Tuning a minibinder against ParE

The target is the plasmid stabilization system protein ParE, from Alphaproteobacteria: MLPVRLSPRTLADRDRLFAFLVEMSPQVADRAMAVLQDALGDIGKFPRLGRPGPPGYRRLVVRFGQGGYEVRYRIVPDAVLVTRIFHTREDR

The starting design is an 86-residue minibinder: DVAKELVKILKKVKKYAADKEGEFDAKKMDKLTKEMRKIVRKQVKGDEKKYKKYVKKLLKIMRKMIDDATPEEAMKKLKKLAKEIQ

Computed backbone of the complex, before any changes:
């Protein structure tokens, strides 16, 4: 199991997603953060869980409601470094 | 005391920002933000409009602590917000 690290940009991504969801429903926003954190734990346990994306990166789609999130990350010797989190319609 | 609890959380965020190599531990950040949200939810006693308002303000303050070189301004804003919440 590797520790999961977030870049400053990823913290901003997470906060932006929370702020968007909380306008619709505080309960939905809280649940989305829990689902996201569980998925981050999963890539700590299974770093190759996400599919290869751009060279050197992996991506994991996390389902939530009718959409979801894409977590982009790198595997480094001592950690999983998450570099971005998108709503799935953001990432084309 | 709401102000003391929130100040404690923001000080932990400040330490992370100072000690980081451009990275934050995902579990620790999740725990800190959950604690912050729980404090606000308790204080607003089910008022969802106040909850939305205050958690967004707290996230902006935390962002300023992480991104800016002026953590003292973020702490001042936090203390002011904590009085408003109470």
């Amino acid at each position: 199991m590797l520790p999961v690290r977030l870049s400053p940009r990823t913290l901003a991504d997470r906060d932006r997603l929370f702020a968007f969801l909380v306008e619709m429903s505080p309960q939905v926003a809280d649940r989305a953060m829990a689902v996201l954190q569980d998925a981050l734990g999963d890539i700590g346990k299974f770093p190759r869980l996400g599919r290869p994306g751009p060279p050197g990166y992996r991506r994991l789609v996390v389902r939530f409601g009718q959409g979801g999130y894409e977590v982009r990350y790198r595997i480094v010797p001592d950690a999983v470094l998450v570099t971005r989190i998108f709503h799935t319609r953001e990432d084309r | 005391d709401v102000a003391k609890e929130l100040v404690k959380i923001l000080k932990k965020v400040k330490k992370y920002a100072a000690d980081k190599e451009g990275e934050f531990d995902a579990k620790k950040m999740d725990k800190l933000t959950k604690e912050m949200r729980k404090i606000v939810r308790k204080q607003v006693k089910g008022d969802e409009k106040k909850y939305k308002k205050y958690v967004k303000k707290l996230l902006k303050i935390m962002r300023k602590m992480i991104d800016d070189a002026t953590p003292e301004e973020a702490m001042k804003k936090l203390k002011k917000l904590a009085k408003e919440i109470q």

The site on ParE combines a helical surface, running from P8 to L40, with strand residues V4 to L6, L81 and V82. The binder meets it with a loop and its second and third helices. All structures and binding changes here are computational predictions, not experimental observations. Each variant is made from, and compared with, the best design so far.

1. F24M changes a binder loop residue that touches target P8 and L11 and shares a backbone hydrogen bond with L6. L59E changes a helix 3 residue lying against target D15 and F18. If both are introduced, binding is predicted to weaken sharply, so neither is kept. The binder cannot be placed reliably on the target. A carboxylate beside acidic D15 and hydrophobic F18 is a plausible cause, though losing the ring at 24 may also matter.

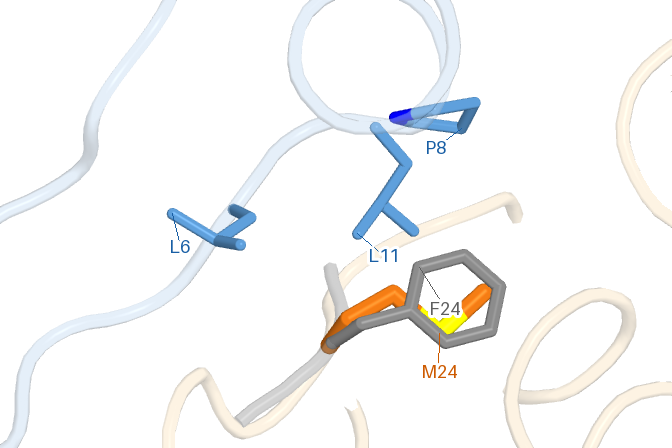
F24M beside target L6, P8 and L11, with the old side chain gray, the new one orange and target residues blue. Throughout, dashed lines are the polar contacts of just the one model drawn; the text goes by what most predictions agree on, which may be fewer bonds.

2. K20L replaces a binder loop lysine that has no consistent contact with ParE. The binder bearing it is predicted to engage the target far less tightly, and it is dropped. The leucine only grazes target R5, while binder E23 loses its packing against that arginine. The loop may sit differently without the lysine.

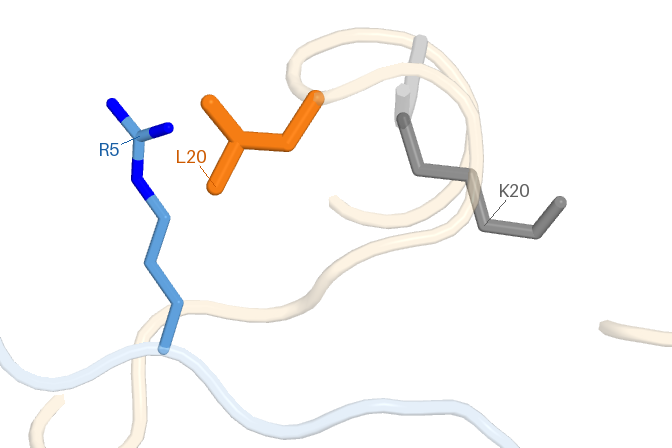
K20L and target R5.

3. E23F replaces a binder loop glutamate that rests against target R5 and L81. Modelled in complex with the target, this variant appears to bind more strongly, and it becomes the best design so far. The phenylalanine keeps both contacts and adds target L6 and S7, although binder Y51 loses its hydrogen bond to target D30. A broad ring probably covers this strand surface better than glutamate does.

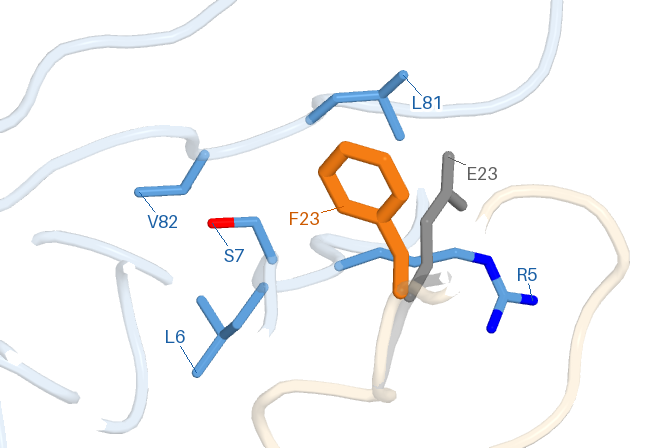
E23F among target R5, L6, S7, L81 and V82.

4. V55L enlarges a helix 3 residue that touches target F18. Predicted binding goes down, and valine stays. The leucine still meets F18, but neighboring binder K56 loses contact with target V22, suggesting little room for extra bulk between the helices.

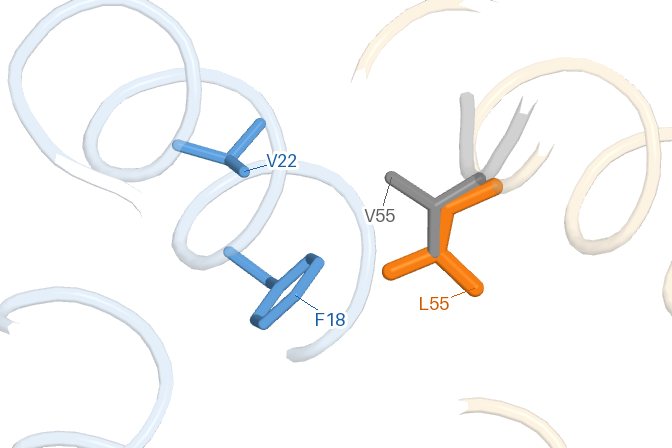
V55L with target F18 and V22.

5. D19H alters a loop residue that brushes target R5, while K56E reverses the charge of a lysine that touches target V22 and forms a salt bridge with target E23. The variant is expected to bind less strongly and is set aside. H19 has no lasting contact, and E56 still reaches V22 but puts a negative charge beside E23. Trading attraction for repulsion is the likely cost, though neither substitution is tested alone.

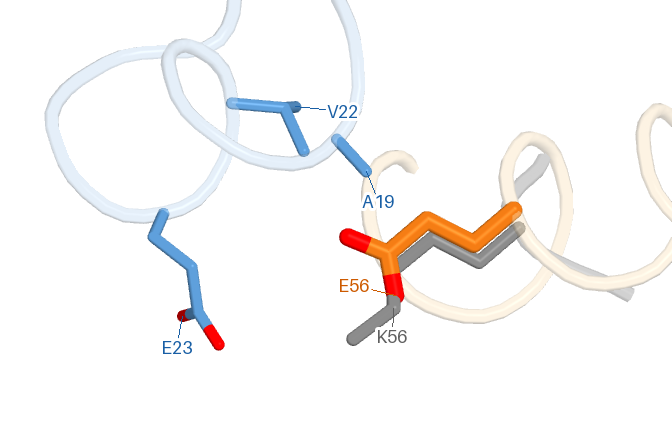
K56E with target A19, V22 and E23.

6. D19K reverses the charge at the fringe of target R5, and E48D shortens a helix 3 residue touching target P26. Benchmarked against the best design so far, the variant ranks about equally for predicted binding and is not adopted. K19 makes no stable contact, D48 still meets P26, and binder R41 loses its salt bridge to target D30. These edge positions seem tolerant, unless the effects cancel.

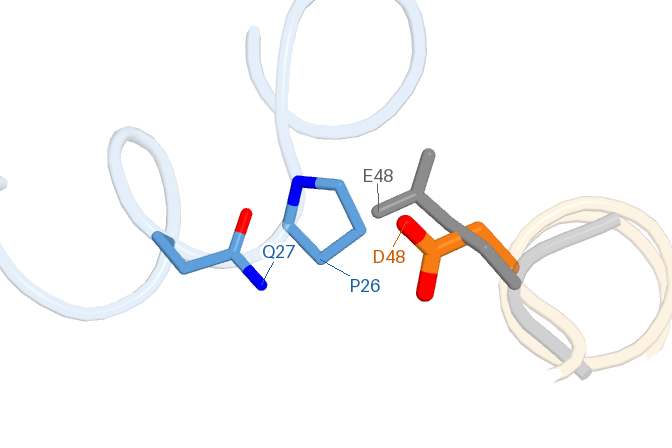
E48D next to target P26 and Q27.

7. F24L removes the ring beside target P8 and L11, and K27P replaces a helix 2 lysine that skims target Q37. With both introduced, binding is predicted to weaken greatly, and the pair is discarded. L24 keeps the backbone bond to target L6 and the L11 contact but leaves P8, while P27 just reaches target V4. The smaller side chain could be responsible, as could a proline constraining the backbone next to binder A26, which hydrogen-bonds to V4.

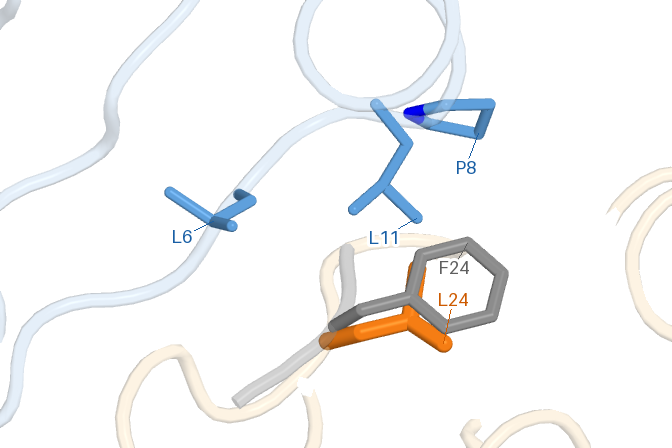
F24L with target L6, P8 and L11.

8. F24Y adds a hydroxyl to that same ring by target P8 and L11, and L78M changes a helix 4 residue with no regular target contact. The binder bearing both is predicted to engage ParE more tightly, and both are carried forward. Y24 holds the L6 backbone bond and the L11 contact but gives up P8, while binder I66 now meets P8 and L11. M78 stays off the interface. Local repacking may explain the gain, which cannot be assigned to either substitution.

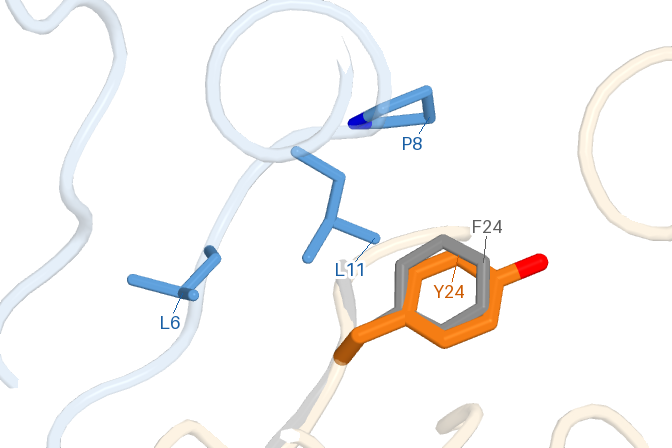
F24Y with target L6, P8 and L11.

9. L59F puts a ring in place of the leucine against target D15 and F18. In the modelled complex it appears to be a weaker binder, so leucine remains. F59 touches only F18, and despite some gains elsewhere, binder V55, K56 and I66 lose target V22, A19 and P8, respectively. The larger residue may shift how helix 3 sits.

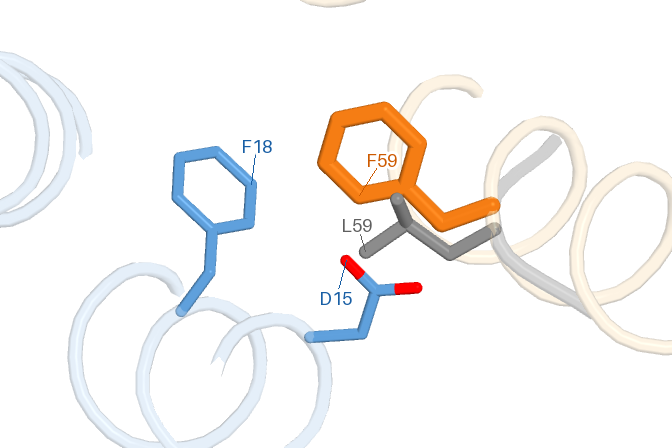
L59F with target D15 and F18.

10. A17G changes a helix 1 residue without a persistent target contact, and L59F again replaces the leucine at target D15 and F18. Computed binding drops steeply, and neither is kept. F59 reaches both residues this time, but binder E48 and K52 lose their packing against target P26. G17 gains no contact, and since glycine tends to destabilize helices, it may add a penalty through the binder's own fold.

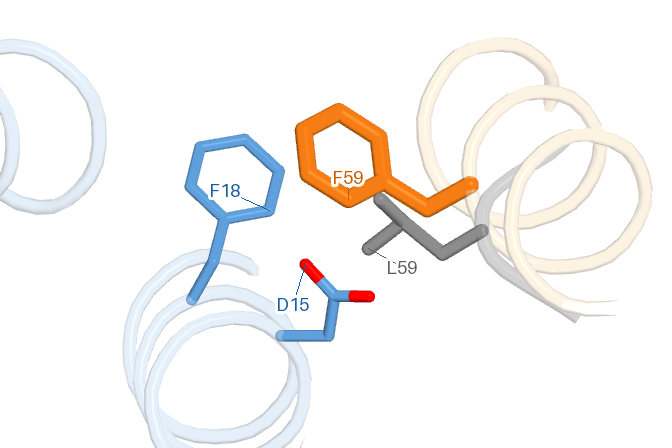
L59F in this pairing, beside target D15 and F18.

11. F23E restores glutamate where the ring covers target R5, L6, S7 and L81, alongside L59F at target D15 and F18. The variant is expected to bind much less strongly and is rejected. Binder E23 forms a salt bridge with R5 but no longer reaches L6 or S7. The fall is larger than with L59F alone, suggesting that the charge pair does not make up for the ring's coverage.

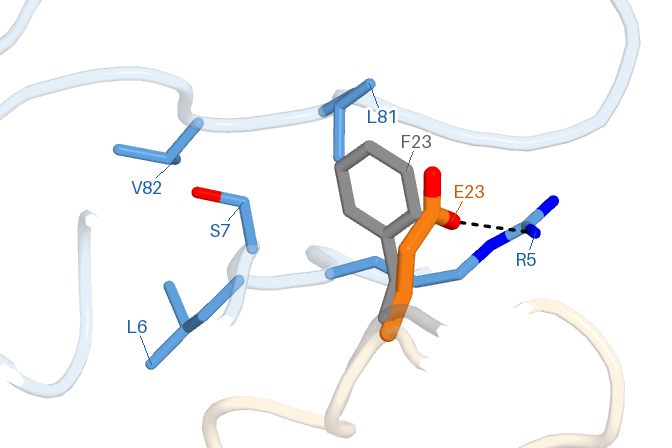
F23E among target R5, L6, S7, L81 and V82.

12. K20L, at the loop lysine with no firm target contact, is paired with L59F at target D15 and F18. Against the best design so far, the variant ranks far lower for predicted binding and goes no further. L20 grazes target R5, binder D19 loses its salt bridge to that arginine, and F59 lets go of D15. Each substitution is unfavorable alone, so both probably contribute.

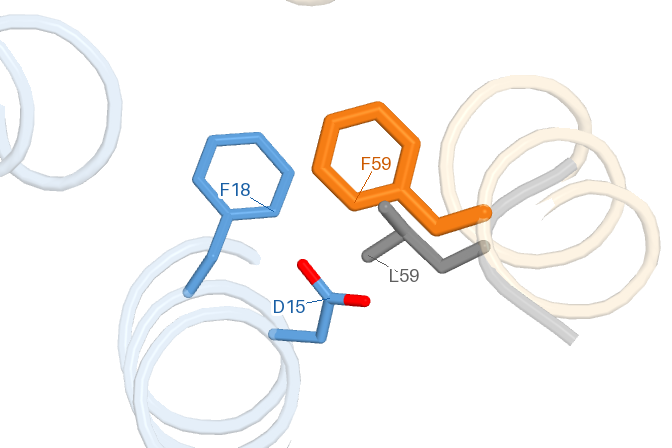
L59F in this variant, with target D15 and F18.

13. K20L and T70D change binder loop residues that both lack steady contact with ParE. If they are introduced, binding is predicted to weaken, so both are left out. Neither new side chain engages the target, but the bridge from binder D19 to target R5 disappears again. That hints at an indirect effect on the loop.

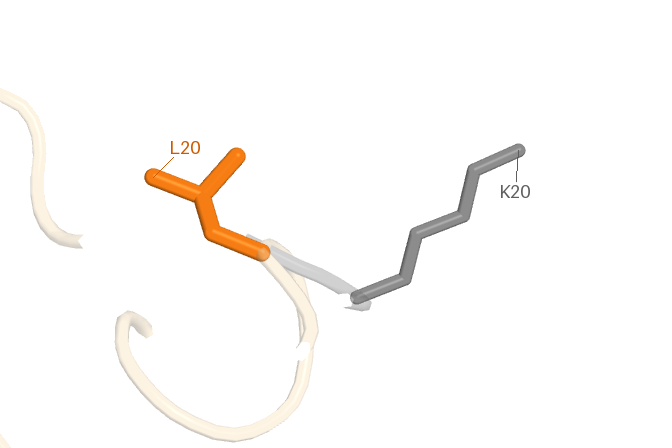
K20L, with no target residue near enough to be drawn.

14. V55T swaps a methyl for a hydroxyl on the valine touching target F18 and V22. The binder bearing it is predicted to hold the target less tightly, and valine is retained. T55 keeps F18 but loses V22, and binder K56 loses target A19. Threonine is close to valine in size, so its polarity probably suits this hydrophobic patch poorly.

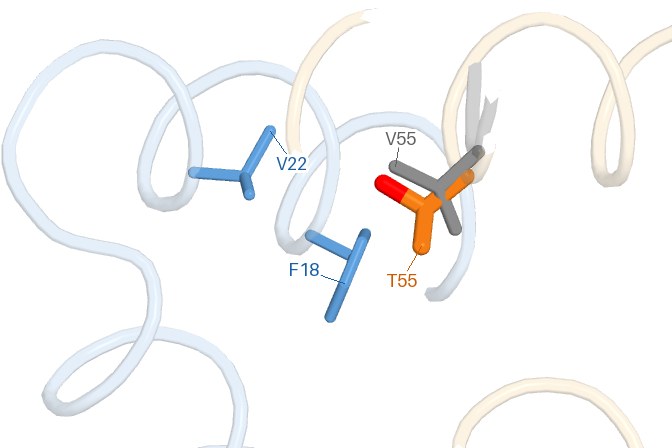
V55T with target F18 and V22.

15. D30L and E48I make two acidic binder residues hydrophobic, the first touching target Q37 and the second target P26. Modelled with ParE, the variant looks like a much weaker binder and is not taken up. Both new side chains keep those partners, while a few contacts come and go elsewhere. The contacts do not explain so large a loss.

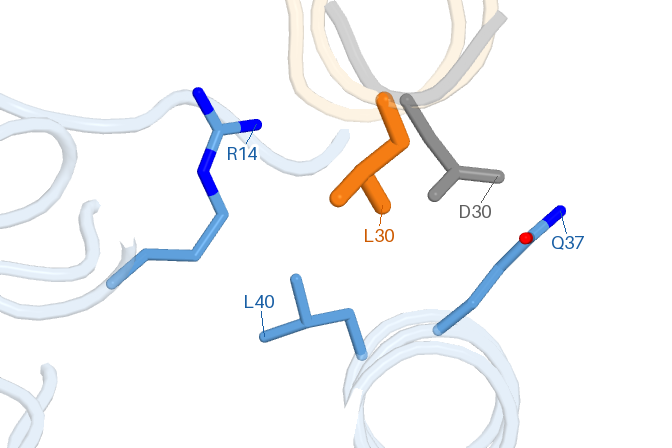
D30L near target R14, Q37 and L40.

16. K20L is combined with D67M in helix 3, and neither original residue has a sustained target contact. Predicted binding falls, and the pair is dropped. M67 does settle against target P8, R9 and A12, but L20 only brushes target R5, and binder D19 again loses its salt bridge. K20L may mask a useful methionine, but D67M is never tested alone.

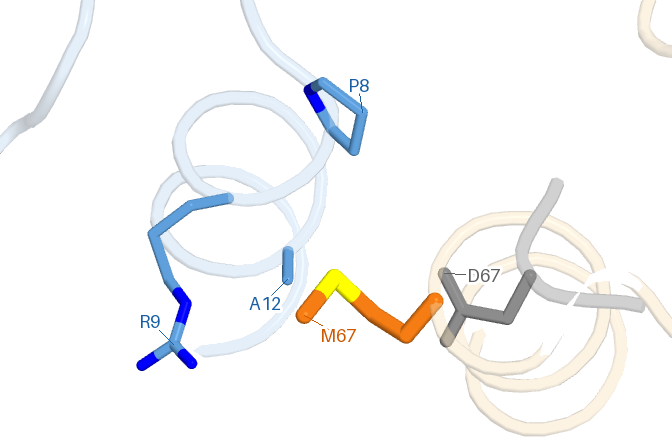
D67M with target P8, R9 and A12.

The best design overall carries E23F, F24Y and L78M, and is predicted to bind far better than the start: DVAKELVKILKKVKKYAADKEGFYDAKKMDKLTKEMRKIVRKQVKGDEKKYKKYVKKLLKIMRKMIDDATPEEAMKKMKKLAKEIQ

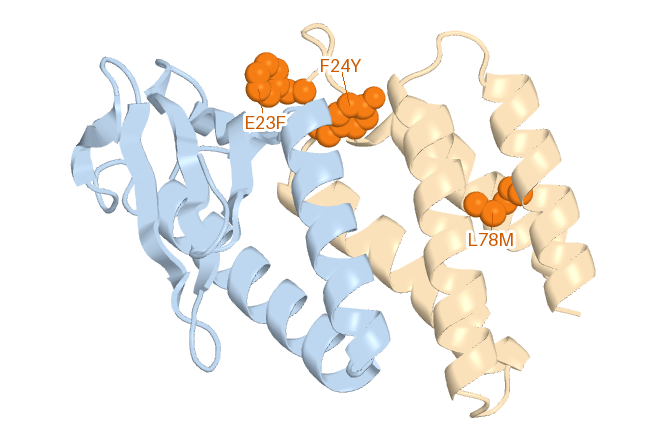
The final complex, with the target pale blue, the binder pale orange and the side chains that differ from the start as orange spheres.

Along ParE's strands, the predictions favor an aromatic binder loop. Phenylalanine at 23 covers target R5, L6, S7 and L81, and is the only gain traced to a single substitution. Tyrosine at 24, adopted together with M78, lies against target L11, while the backbones of binder 24 and 26 hydrogen-bond to target L6 and V4.

On the helical surface, they favor modestly sized hydrophobic side chains: binder V55 and L59 over target F18, with M29 and I66 near target L11. Positive charges surround that patch, pairing binder R37 and R41 with target D30, K56 with target E23, and R63 with target D15, though most of these pairs are not directly tested.

The predictions argue against extra bulk at binder 55 or 59, a polar residue at 55, and leucine at 20, even though K20 has no steady hold on the target. On the weaker evidence of paired substitutions, they also discourage acids at 56 or 59, losing the ring at 24, glycine at 17, proline at 27, and making both 30 and 48 hydrophobic.